# Side-chain swaps in a minibinder for a RelE/ParE family toxin

The target is a RelE/ParE family toxin from a type II toxin-antitoxin system of Eggerthellaceae, and the sequence used may be one domain of it. Its site spans helices, strands and loops, mixing hydrophobic side chains with several arginines.

Target sequence: MASDCVVLESAREEVEGIVEYLLAVSDGPSAARSFLDSFEALLREIAANPSLHALSRLPEIAALGYRAAFMGRYAVLYFERDGRVFVAHVFHQRRDYARLV

Starting 90-residue binder: MTILERFFAAVEAAKTPSDLYDAMDDFQYDLMEGPEDEDVEDVDLDFSDDEAFEIADLKIEMGRGGENAEAAADKAVELLRDWYNENYAQ

Computed backbone of the complex, before any changes:
Amino acid sequence: MASDCVVLESAREEVEGIVEYLLAVSDGPSAARSFLDSFEALLREIAANPSLHALSRLPEIAALGYRAAFMGRYAVLYFERDGRVFVAHVFHQRRDYARLV
Amino acid sequence: MTILERFFAAVEAAKTPSDLYDAMDDFQYDLMEGPEDEDVEDVDLDFSDDEAFEIADLKIEMGRGGENAEAAADKAVELLRDWYNENYAQ
Repeated sequence: MASDCVVLESAREEVEGIVEYLLAVSDGPSAARSFLDSFEALLREIAANPSLHALSRLPEIAALGYRAAFMGRYAVLYFERDGRVFVAHVFHQRRDYARLV
Repeated sequence: MTILERFFAAVEAAKTPSDLYDAMDDFQYDLMEGPEDEDVEDVDLDFSDDEAFEIADLKIEMGRGGENAEAAADKAVELLRDWYNENYAQ
């Protein structure tokens, strides 16, 4: 089953870091697997309905055209261009947003 | 009201899966993008990873609005109430 979303390199690197973190702090791979399964499910949701989520409430992020979808403790920032959804970032903490401004 | 108090008030007031979806969405926006004058980290620490991801999946089902939406909402409320009772009902 394939997602119609394009995961940009920035988001891919962030996902890889989250997986590495979950593997390091968990008693096994269960948390990392659950994260990836939920991430894939969220990508399917936004591919089916890209306007489901509003633009970020943070003005600088909204100015980039990013919408925010949330998955547990994670924020997925994405935008739509030419009928496709692009996932730009996956952040775990509020302080991660500072990397965009 | 704290972010958590607002969230559970909205959960208890929800009458449809859409209401619950909106309550959960507002809670997550408040946690990640809301005013920084509240301590949001305490709220996020109480879910196990498995419960957090299960609740996220149920929220997705509620957003789809199909025949499974009501069952997903019922299960999500059950998990949220269990979490609340384990952490705040003393």

All structures and binding outcomes here came from computational prediction, not measurement.

The binder's second helix initially lay against target Arg57, Phe70, Arg94 and Tyr97, and its third against Phe35, Ser38, Leu42 and Met71. Each step altered the current lead, the best design up to that point, and was compared with it.

## 1. Positions 28, 32 and 33

Three swaps were made in the binder's second helix: glutamine 28 to glutamate, methionine 32 to tyrosine and glutamate 33 to leucine. All the original residues touched target Phe70, and binder Glu33 also hydrogen-bonded to target Ser56, Tyr97 and the Arg57 backbone. The modelled interface deteriorated, leaving no reliable pose. Leucine's side chain cannot form those bonds, though any of the swaps could have been responsible.

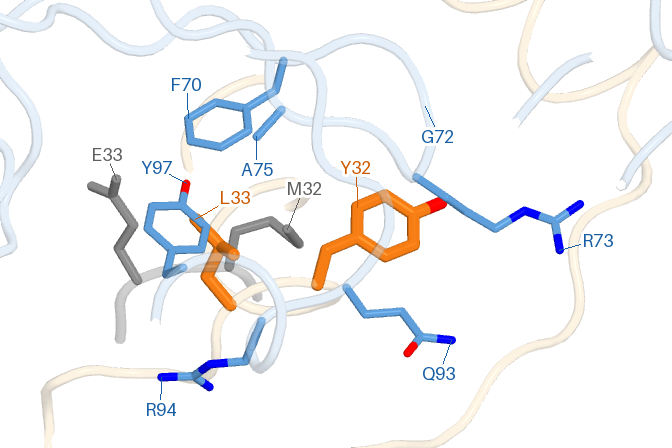
Glutamate 33 to leucine and methionine 32 to tyrosine, overlaid on the earlier pose near target Phe70 and Tyr97, with old side chains gray, new ones orange and target residues blue. Here and below, any dashes link polar atoms that lie close in one sampled model; the discussion ignores those that don't recur across predictions.

## 2. Positions 26, 28 and 44

This step changed aspartate 26 to glutamate, glutamine 28 to valine and aspartate 44 to tyrosine. The originals respectively formed a salt bridge with target Arg57, rested on Phe70 and grazed Arg73. Together the swaps made the modelled interface deteriorate, and the binder could not be placed confidently. Valine's poor fit to helices may have contributed.

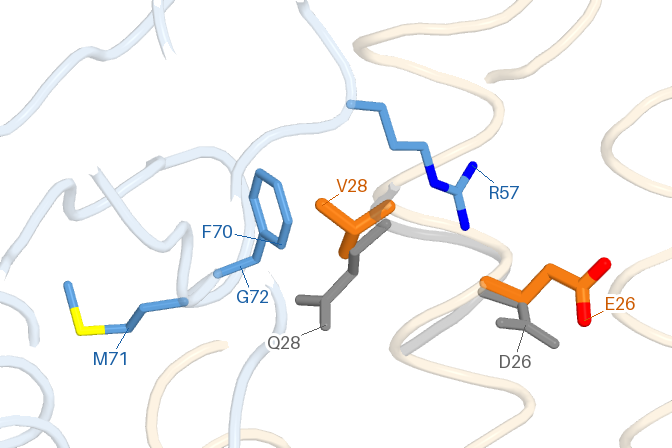
Glutamine 28 to valine and aspartate 26 to glutamate, overlaid on the earlier pose near target Arg57 and Phe70.

## 3. Position 44

The swap was aspartate 44 to glutamate, in a binder loop that brushed target Arg73. The modelled interface held about level, so the current lead stayed. Glu44 made a backbone hydrogen bond to that arginine, but the extra side-chain length apparently offered little.

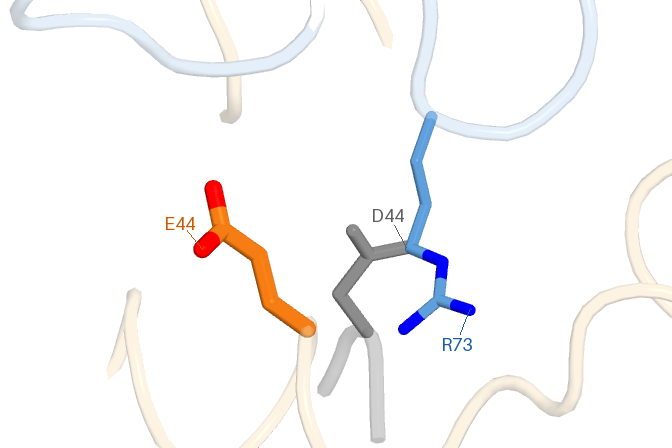
Aspartate 44 to glutamate beside target Arg73.

## 4. Positions 36, 47 and 60

Glutamate 36 to serine, phenylalanine 47 to leucine and isoleucine 60 to methionine were combined. Binder Glu36 skimmed target Arg94, Phe47 had no consistent contact, and Ile60 sat against target Ala41, Leu42 and Glu45. The modelled interface deteriorated. With no dependable pose, disturbed packing at position 60 was only one possible cause.

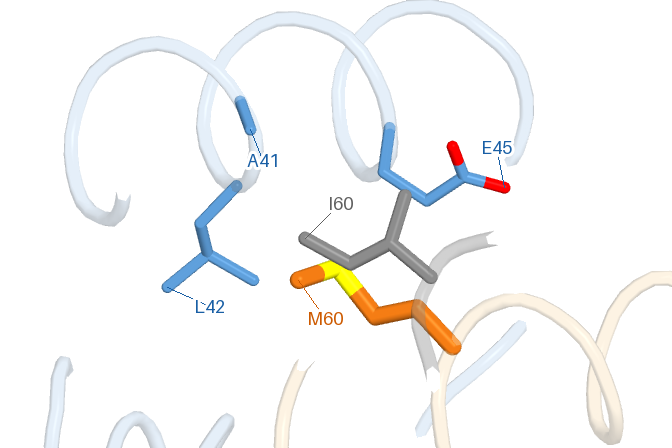
Isoleucine 60 to methionine beside target Ala41, Leu42 and Glu45.

## 5. Positions 33, 48 and 56

Next came glutamate 33 to glutamine, serine 48 to asparagine and alanine 56 to serine. Binder Glu33 held its hydrogen bonds, Ser48 had no regular partner, and Ala56 touched target Met71. The modelled interface deteriorated and the pose became uncertain. Glutamine keeps glutamate's shape without its charge, which may have mattered, although the swap was not isolated.

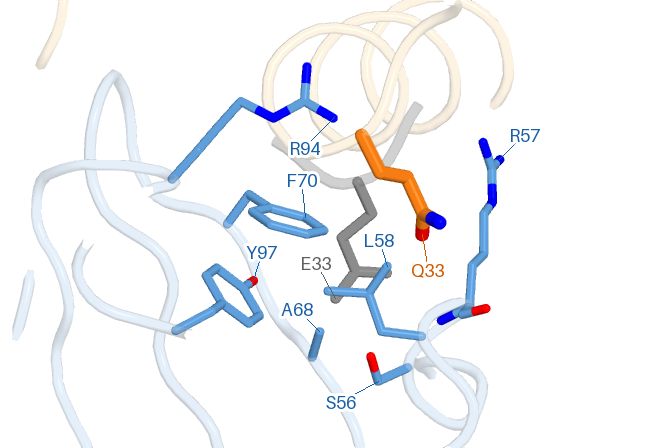
Glutamate 33 to glutamine, overlaid on the earlier pose near target Ser56, Arg57 and Tyr97.

## 6. Position 28

Glutamine 28 to asparagine shortened a binder side chain resting on target Phe70. The modelled interface improved, and this variant became the current lead. Asn28 touched the same ring, so the contacts did not explain the gain; a shorter amide may simply have fitted more easily.

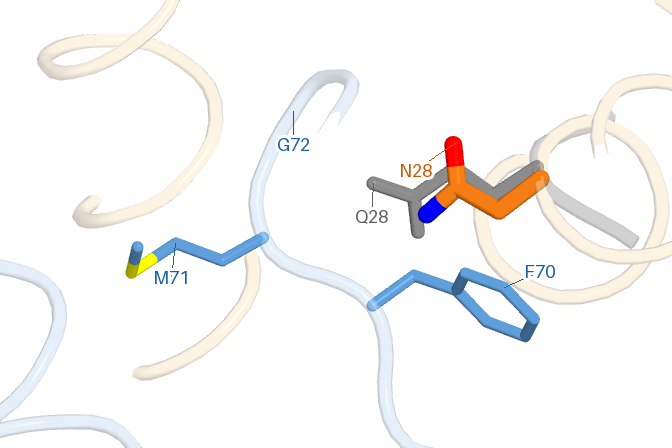
Glutamine 28 to asparagine beside target Phe70, Met71 and Gly72.

## 7. Positions 33, 57 and 63

The swaps were glutamate 33 to lysine, aspartate 57 to leucine and glycine 63 to serine. Binder Glu33 bonded to target Ser56 and Tyr97, Asp57 bonded to target Ser38, and Gly63 grazed target Glu45. A large deterioration of the modelled interface followed, with no trustworthy pose. Lysine's positive charge near target Arg57 was a plausible but unproven cause.

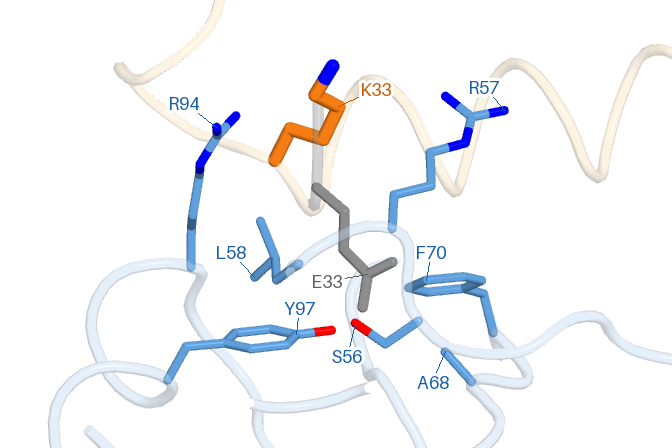
Glutamate 33 to lysine, overlaid on the earlier pose near target Ser56, Arg57 and Tyr97.

## 8. Position 56

Alanine 56 to serine was tried alone, where the binder's third helix met target Met71. The modelled interface was essentially unchanged, and the swap was not kept. Serine preserved the contact, suggesting room for a hydroxyl but no benefit from it.

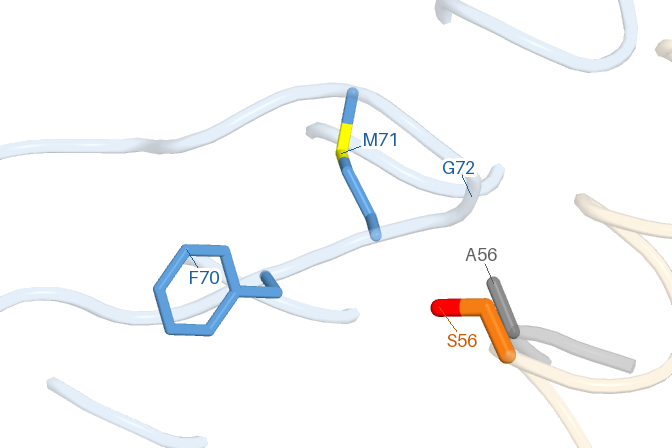
Alanine 56 to serine beside target Met71.

## 9. Positions 29, 33 and 49

This step combined tyrosine 29 to serine, glutamate 33 to phenylalanine and aspartate 49 to valine. Binder Tyr29 bonded to the backbone of target Ala54 and Ala68 and leaned on Arg57 and Phe70. Binder Glu33 held its polar network, while Asp49 brushed target Leu22 and Ala31. The modelled interface deteriorated sharply, and no convincing pose emerged. Removing two neighbouring sets of hydrogen bonds probably contributed.

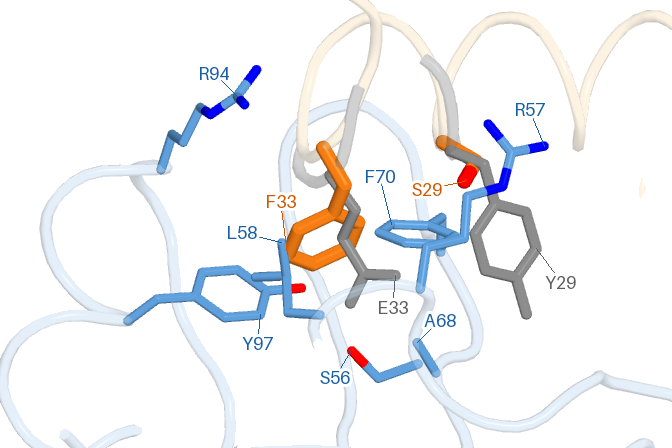
Glutamate 33 to phenylalanine and tyrosine 29 to serine, overlaid on the earlier pose near target Arg57, Ala68 and Phe70.

## 10. Position 57

Aspartate 57 to valine replaced a binder residue hydrogen-bonded to target Ser38. Little changed in the modelled interface, and the current lead stood. Valine still touched Ser38, and binder Glu33 gained packing on target Arg57. The lost hydrogen bond seemed dispensable.

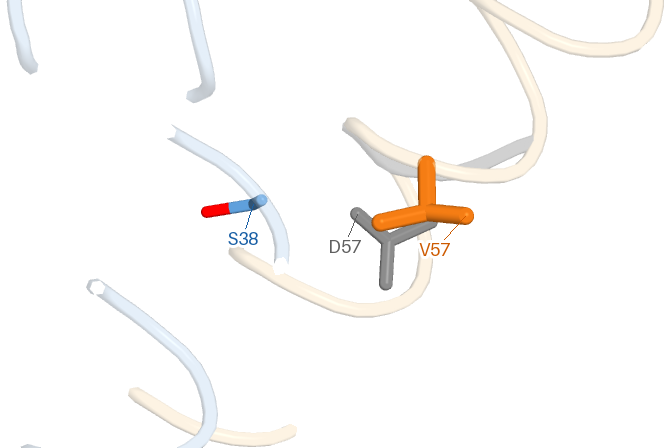
Aspartate 57 to valine beside target Ser38.

## 11. Position 33

Glutamate 33 to phenylalanine was now made alone, replacing the binder's partner for target Ser56, Tyr97 and the Arg57 backbone. The modelled interface deteriorated severely, with no credible pose. This swap was therefore damaging by itself, probably because a bulky ring could not satisfy the polar groups around the carboxylate.

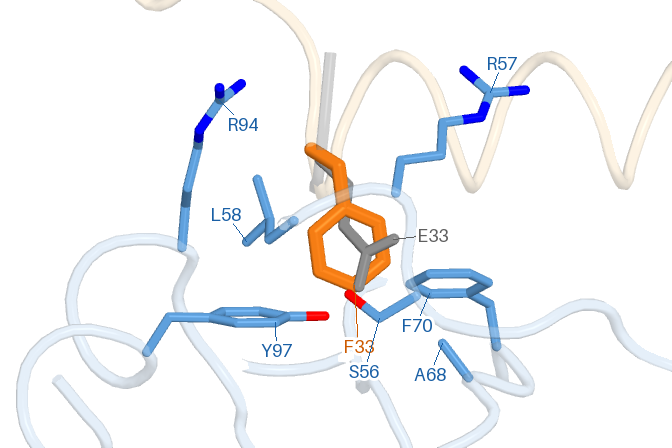
Glutamate 33 to phenylalanine, overlaid on the earlier pose near target Ser56, Arg57 and Tyr97.

## 12. Positions 26, 43 and 50

Aspartate 26 to tyrosine, valine 43 to glutamine and aspartate 50 to glutamate were introduced together. Binder Asp26 by now only grazed target Arg57, Val43 had no lasting contact, and Asp50 brushed target Ser30, Ala31 and Ser34. The modelled interface improved greatly, making this the current lead.

The new residues only skimmed target Arg57, Arg94 and Ala31, respectively. Elsewhere, binder Tyr21 gained packing on target Leu52, Asp25 a hydrogen bond to His53, and Tyr29 packing on Ala54. Some contacts disappeared, including binder Glu33's with target Leu58. The benefit may have come from a subtle reseating of the second helix, and no single swap could be credited.

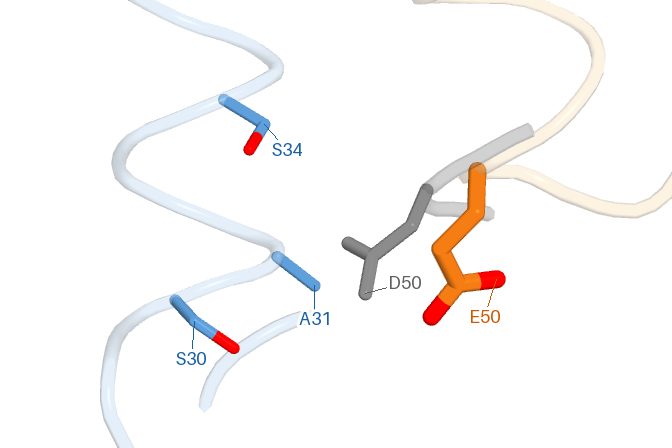
Aspartate 50 to glutamate beside target Ser30, Ala31 and Ser34.

## 13. Positions 31, 34 and 50

The swaps were leucine 31 to tyrosine, glycine 34 to tryptophan and glutamate 50 to leucine. Binder Leu31 lay against target Gly72 and Arg73, Gly34 made a backbone hydrogen bond to target Arg57, and Glu50 grazed Ala31. The modelled interface deteriorated badly and its pose was unresolved. Two large rings may have crowded the end of the helix.

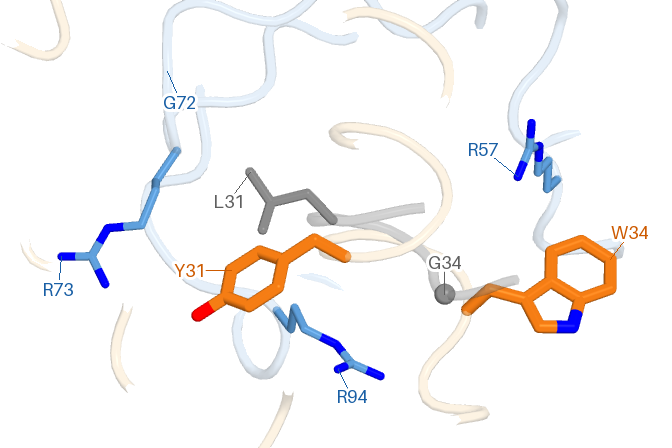
Leucine 31 to tyrosine and glycine 34 to tryptophan near target Arg57, Gly72, Arg73 and Arg94.

## 14. Position 56

Alanine 56 to serine, still facing target Met71, was repeated on the current lead. This time the modelled interface deteriorated. Serine kept that contact and bonded to the target's Gly72 backbone, and binder Phe47 and Ala52 gained contacts nearby. However, binder Met32 lost packing on target Arg73 and Arg94, as did Glu33 on Phe70. The cost of a swap neutral in step 8 apparently depended on how the surrounding binder sat.

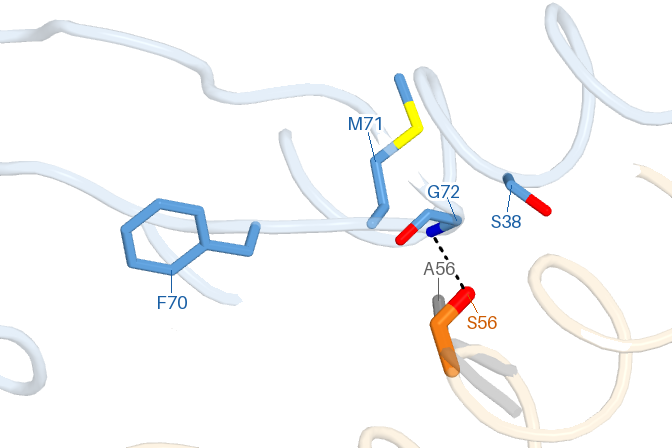
Alanine 56 to serine beside target Met71 and Gly72.

## 15. Positions 21, 26 and 31

This step made tyrosine 21 to asparagine, tyrosine 26 to arginine and leucine 31 to isoleucine. Binder Tyr21 bonded to target Glu45 and touched Leu52, Tyr26 skimmed Arg57, and Leu31 rested on Gly72 and Arg73. The modelled interface deteriorated markedly. Asn21 and Arg26 found no stable partners, and Ile31 kept only the backbone bond to target Arg94. The binder shifted and its Asp25 lost target His53, perhaps because several supports went at once.

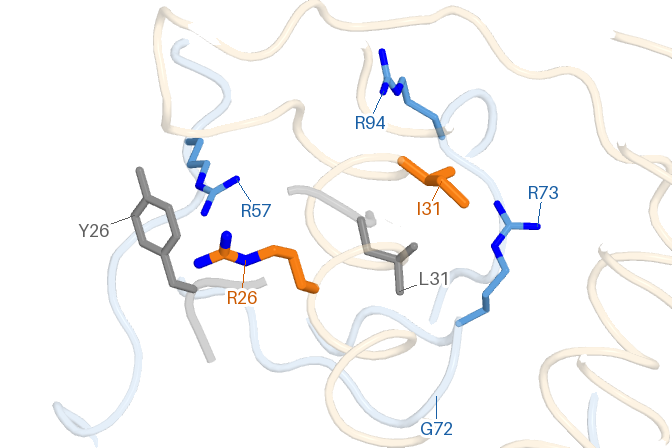
Leucine 31 to isoleucine and tyrosine 26 to arginine near target Arg57, Gly72 and Arg73.

## 16. Position 31

Leucine 31 to valine trimmed the binder side chain covering target Gly72 and Arg73. The result was a deterioration of the modelled interface. Valine kept the backbone bond to target Arg94 but lost the packing, and binder Tyr29 left target Ala54. Like isoleucine, valine branches close to the backbone and probably could not match leucine's reach.

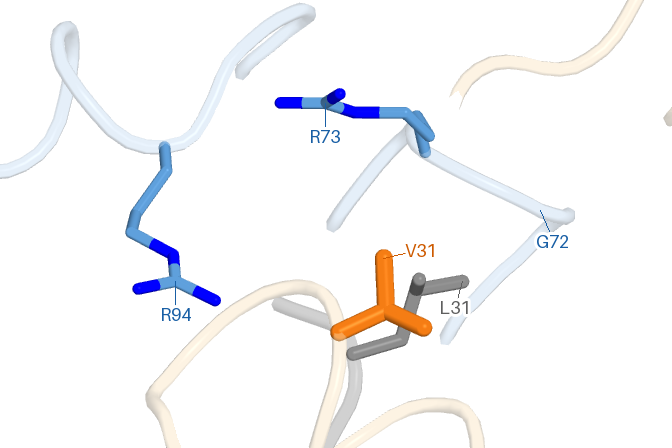
Leucine 31 to valine near target Gly72, Arg73 and Arg94.

## 17. Position 28

Asparagine 28 to methionine lengthened the binder residue on target Phe70. The modelled interface deteriorated. Methionine additionally reached target Gly72, but binder Tyr29 lost its packing on Ala54 and Asp30 its backbone bond to Arg94. As with glutamine, a longer side chain seemed less suitable here.

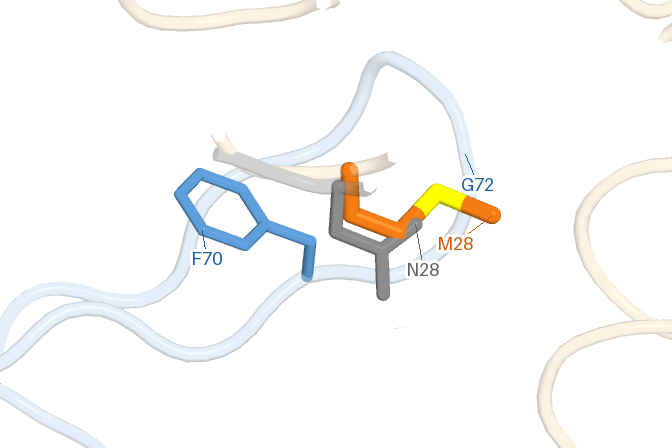
Asparagine 28 to methionine beside target Phe70 and Gly72.

## 18. Position 32

Methionine 32 to serine altered a binder residue nestled among target Phe70, Arg73, Ala75, Phe91, Gln93, Arg94 and Tyr97. The modelled interface deteriorated steeply, and no firm placement remained. Serine was presumably too small and polar to fill this pocket.

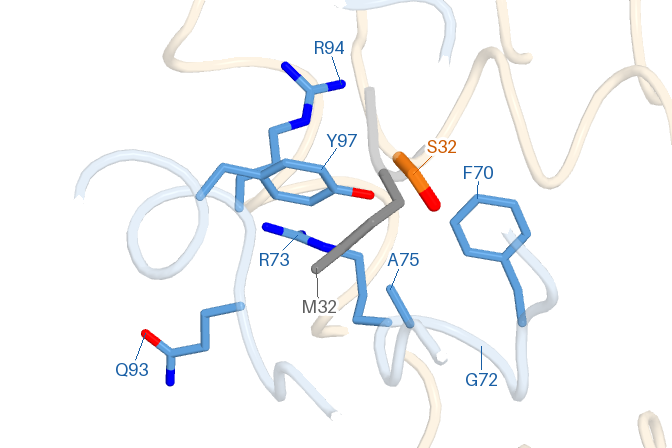
Methionine 32 to serine, overlaid on the earlier pose near target Phe70, Ala75 and Tyr97.

## 19. Position 32

Methionine 32 to aspartate put a charge into the same pocket beside target Phe70 and Phe91. Again the modelled interface deteriorated heavily, without a reliable pose. Despite the nearby arginines, the pocket appeared to need a long nonpolar side chain.

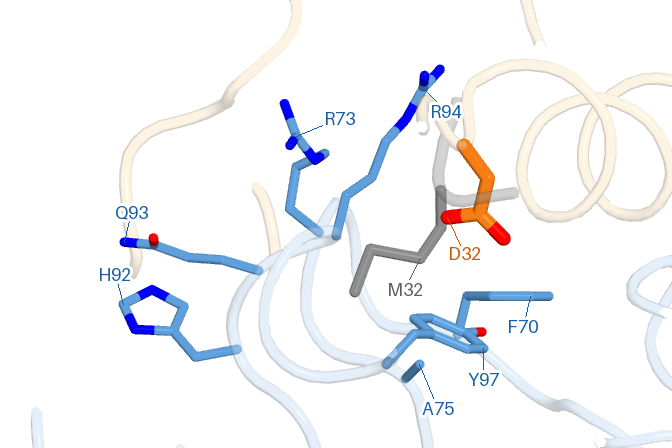
Methionine 32 to aspartate, overlaid on the earlier pose near target Phe70, Arg94 and Tyr97.

## The final design

The best design came from step 12 and carried glutamine 28 to asparagine, aspartate 26 to tyrosine, valine 43 to glutamine and aspartate 50 to glutamate. Its modelled interface was confidently predicted and greatly improved over the start.

Final binder sequence: MTILERFFAAVEAAKTPSDLYDAMDYFNYDLMEGPEDEDVEDQDLDFSDEEAFEIADLKIEMGRGGENAEAAADKAVELLRDWYNENYAQ

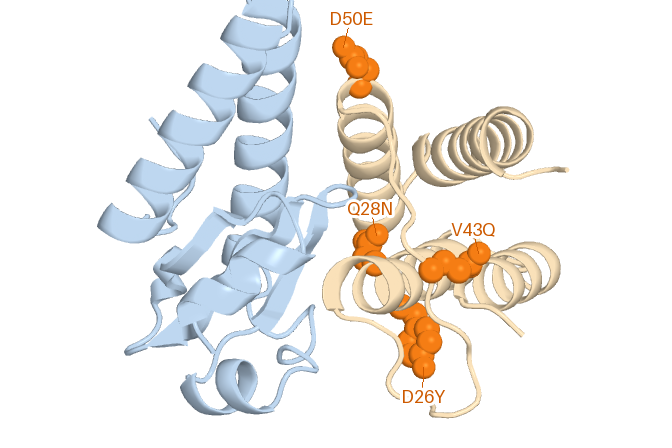
The final complex, with the target pale blue, the binder pale orange and side chains that differ from the start as orange spheres.

## What the target wants

The predictions favored an interface centred on the binder's second helix. They supported a long nonpolar methionine at 32, filling the pocket by target Phe70 and Phe91, and glutamate at 33, bonding to target Ser56, Tyr97 and the Arg57 backbone. Leucine suited 31, over target Gly72 and Arg73, and a short amide suited 28. Binder Tyr21, Asp25 and Tyr29 supplied further hydrogen bonds, though none was tested alone.

In the final model, binder Asp30, Asp42 and Asp44 paired with target Arg57, Arg94 and Arg73, respectively. Binder Phe53, Ala56 and Ile60 provided nonpolar packing from the third helix, while position 57 tolerated valine in an earlier lead. Tyr26, Gln43 and Glu50 in the binder were favored only as a set.

The predictions argued against small polar or acidic residues at 32, phenylalanine at 33, valine at 31, methionine at 28 and, in the final design, serine at 56. An added local contact was a poor guide when the second helix lost contacts in exchange.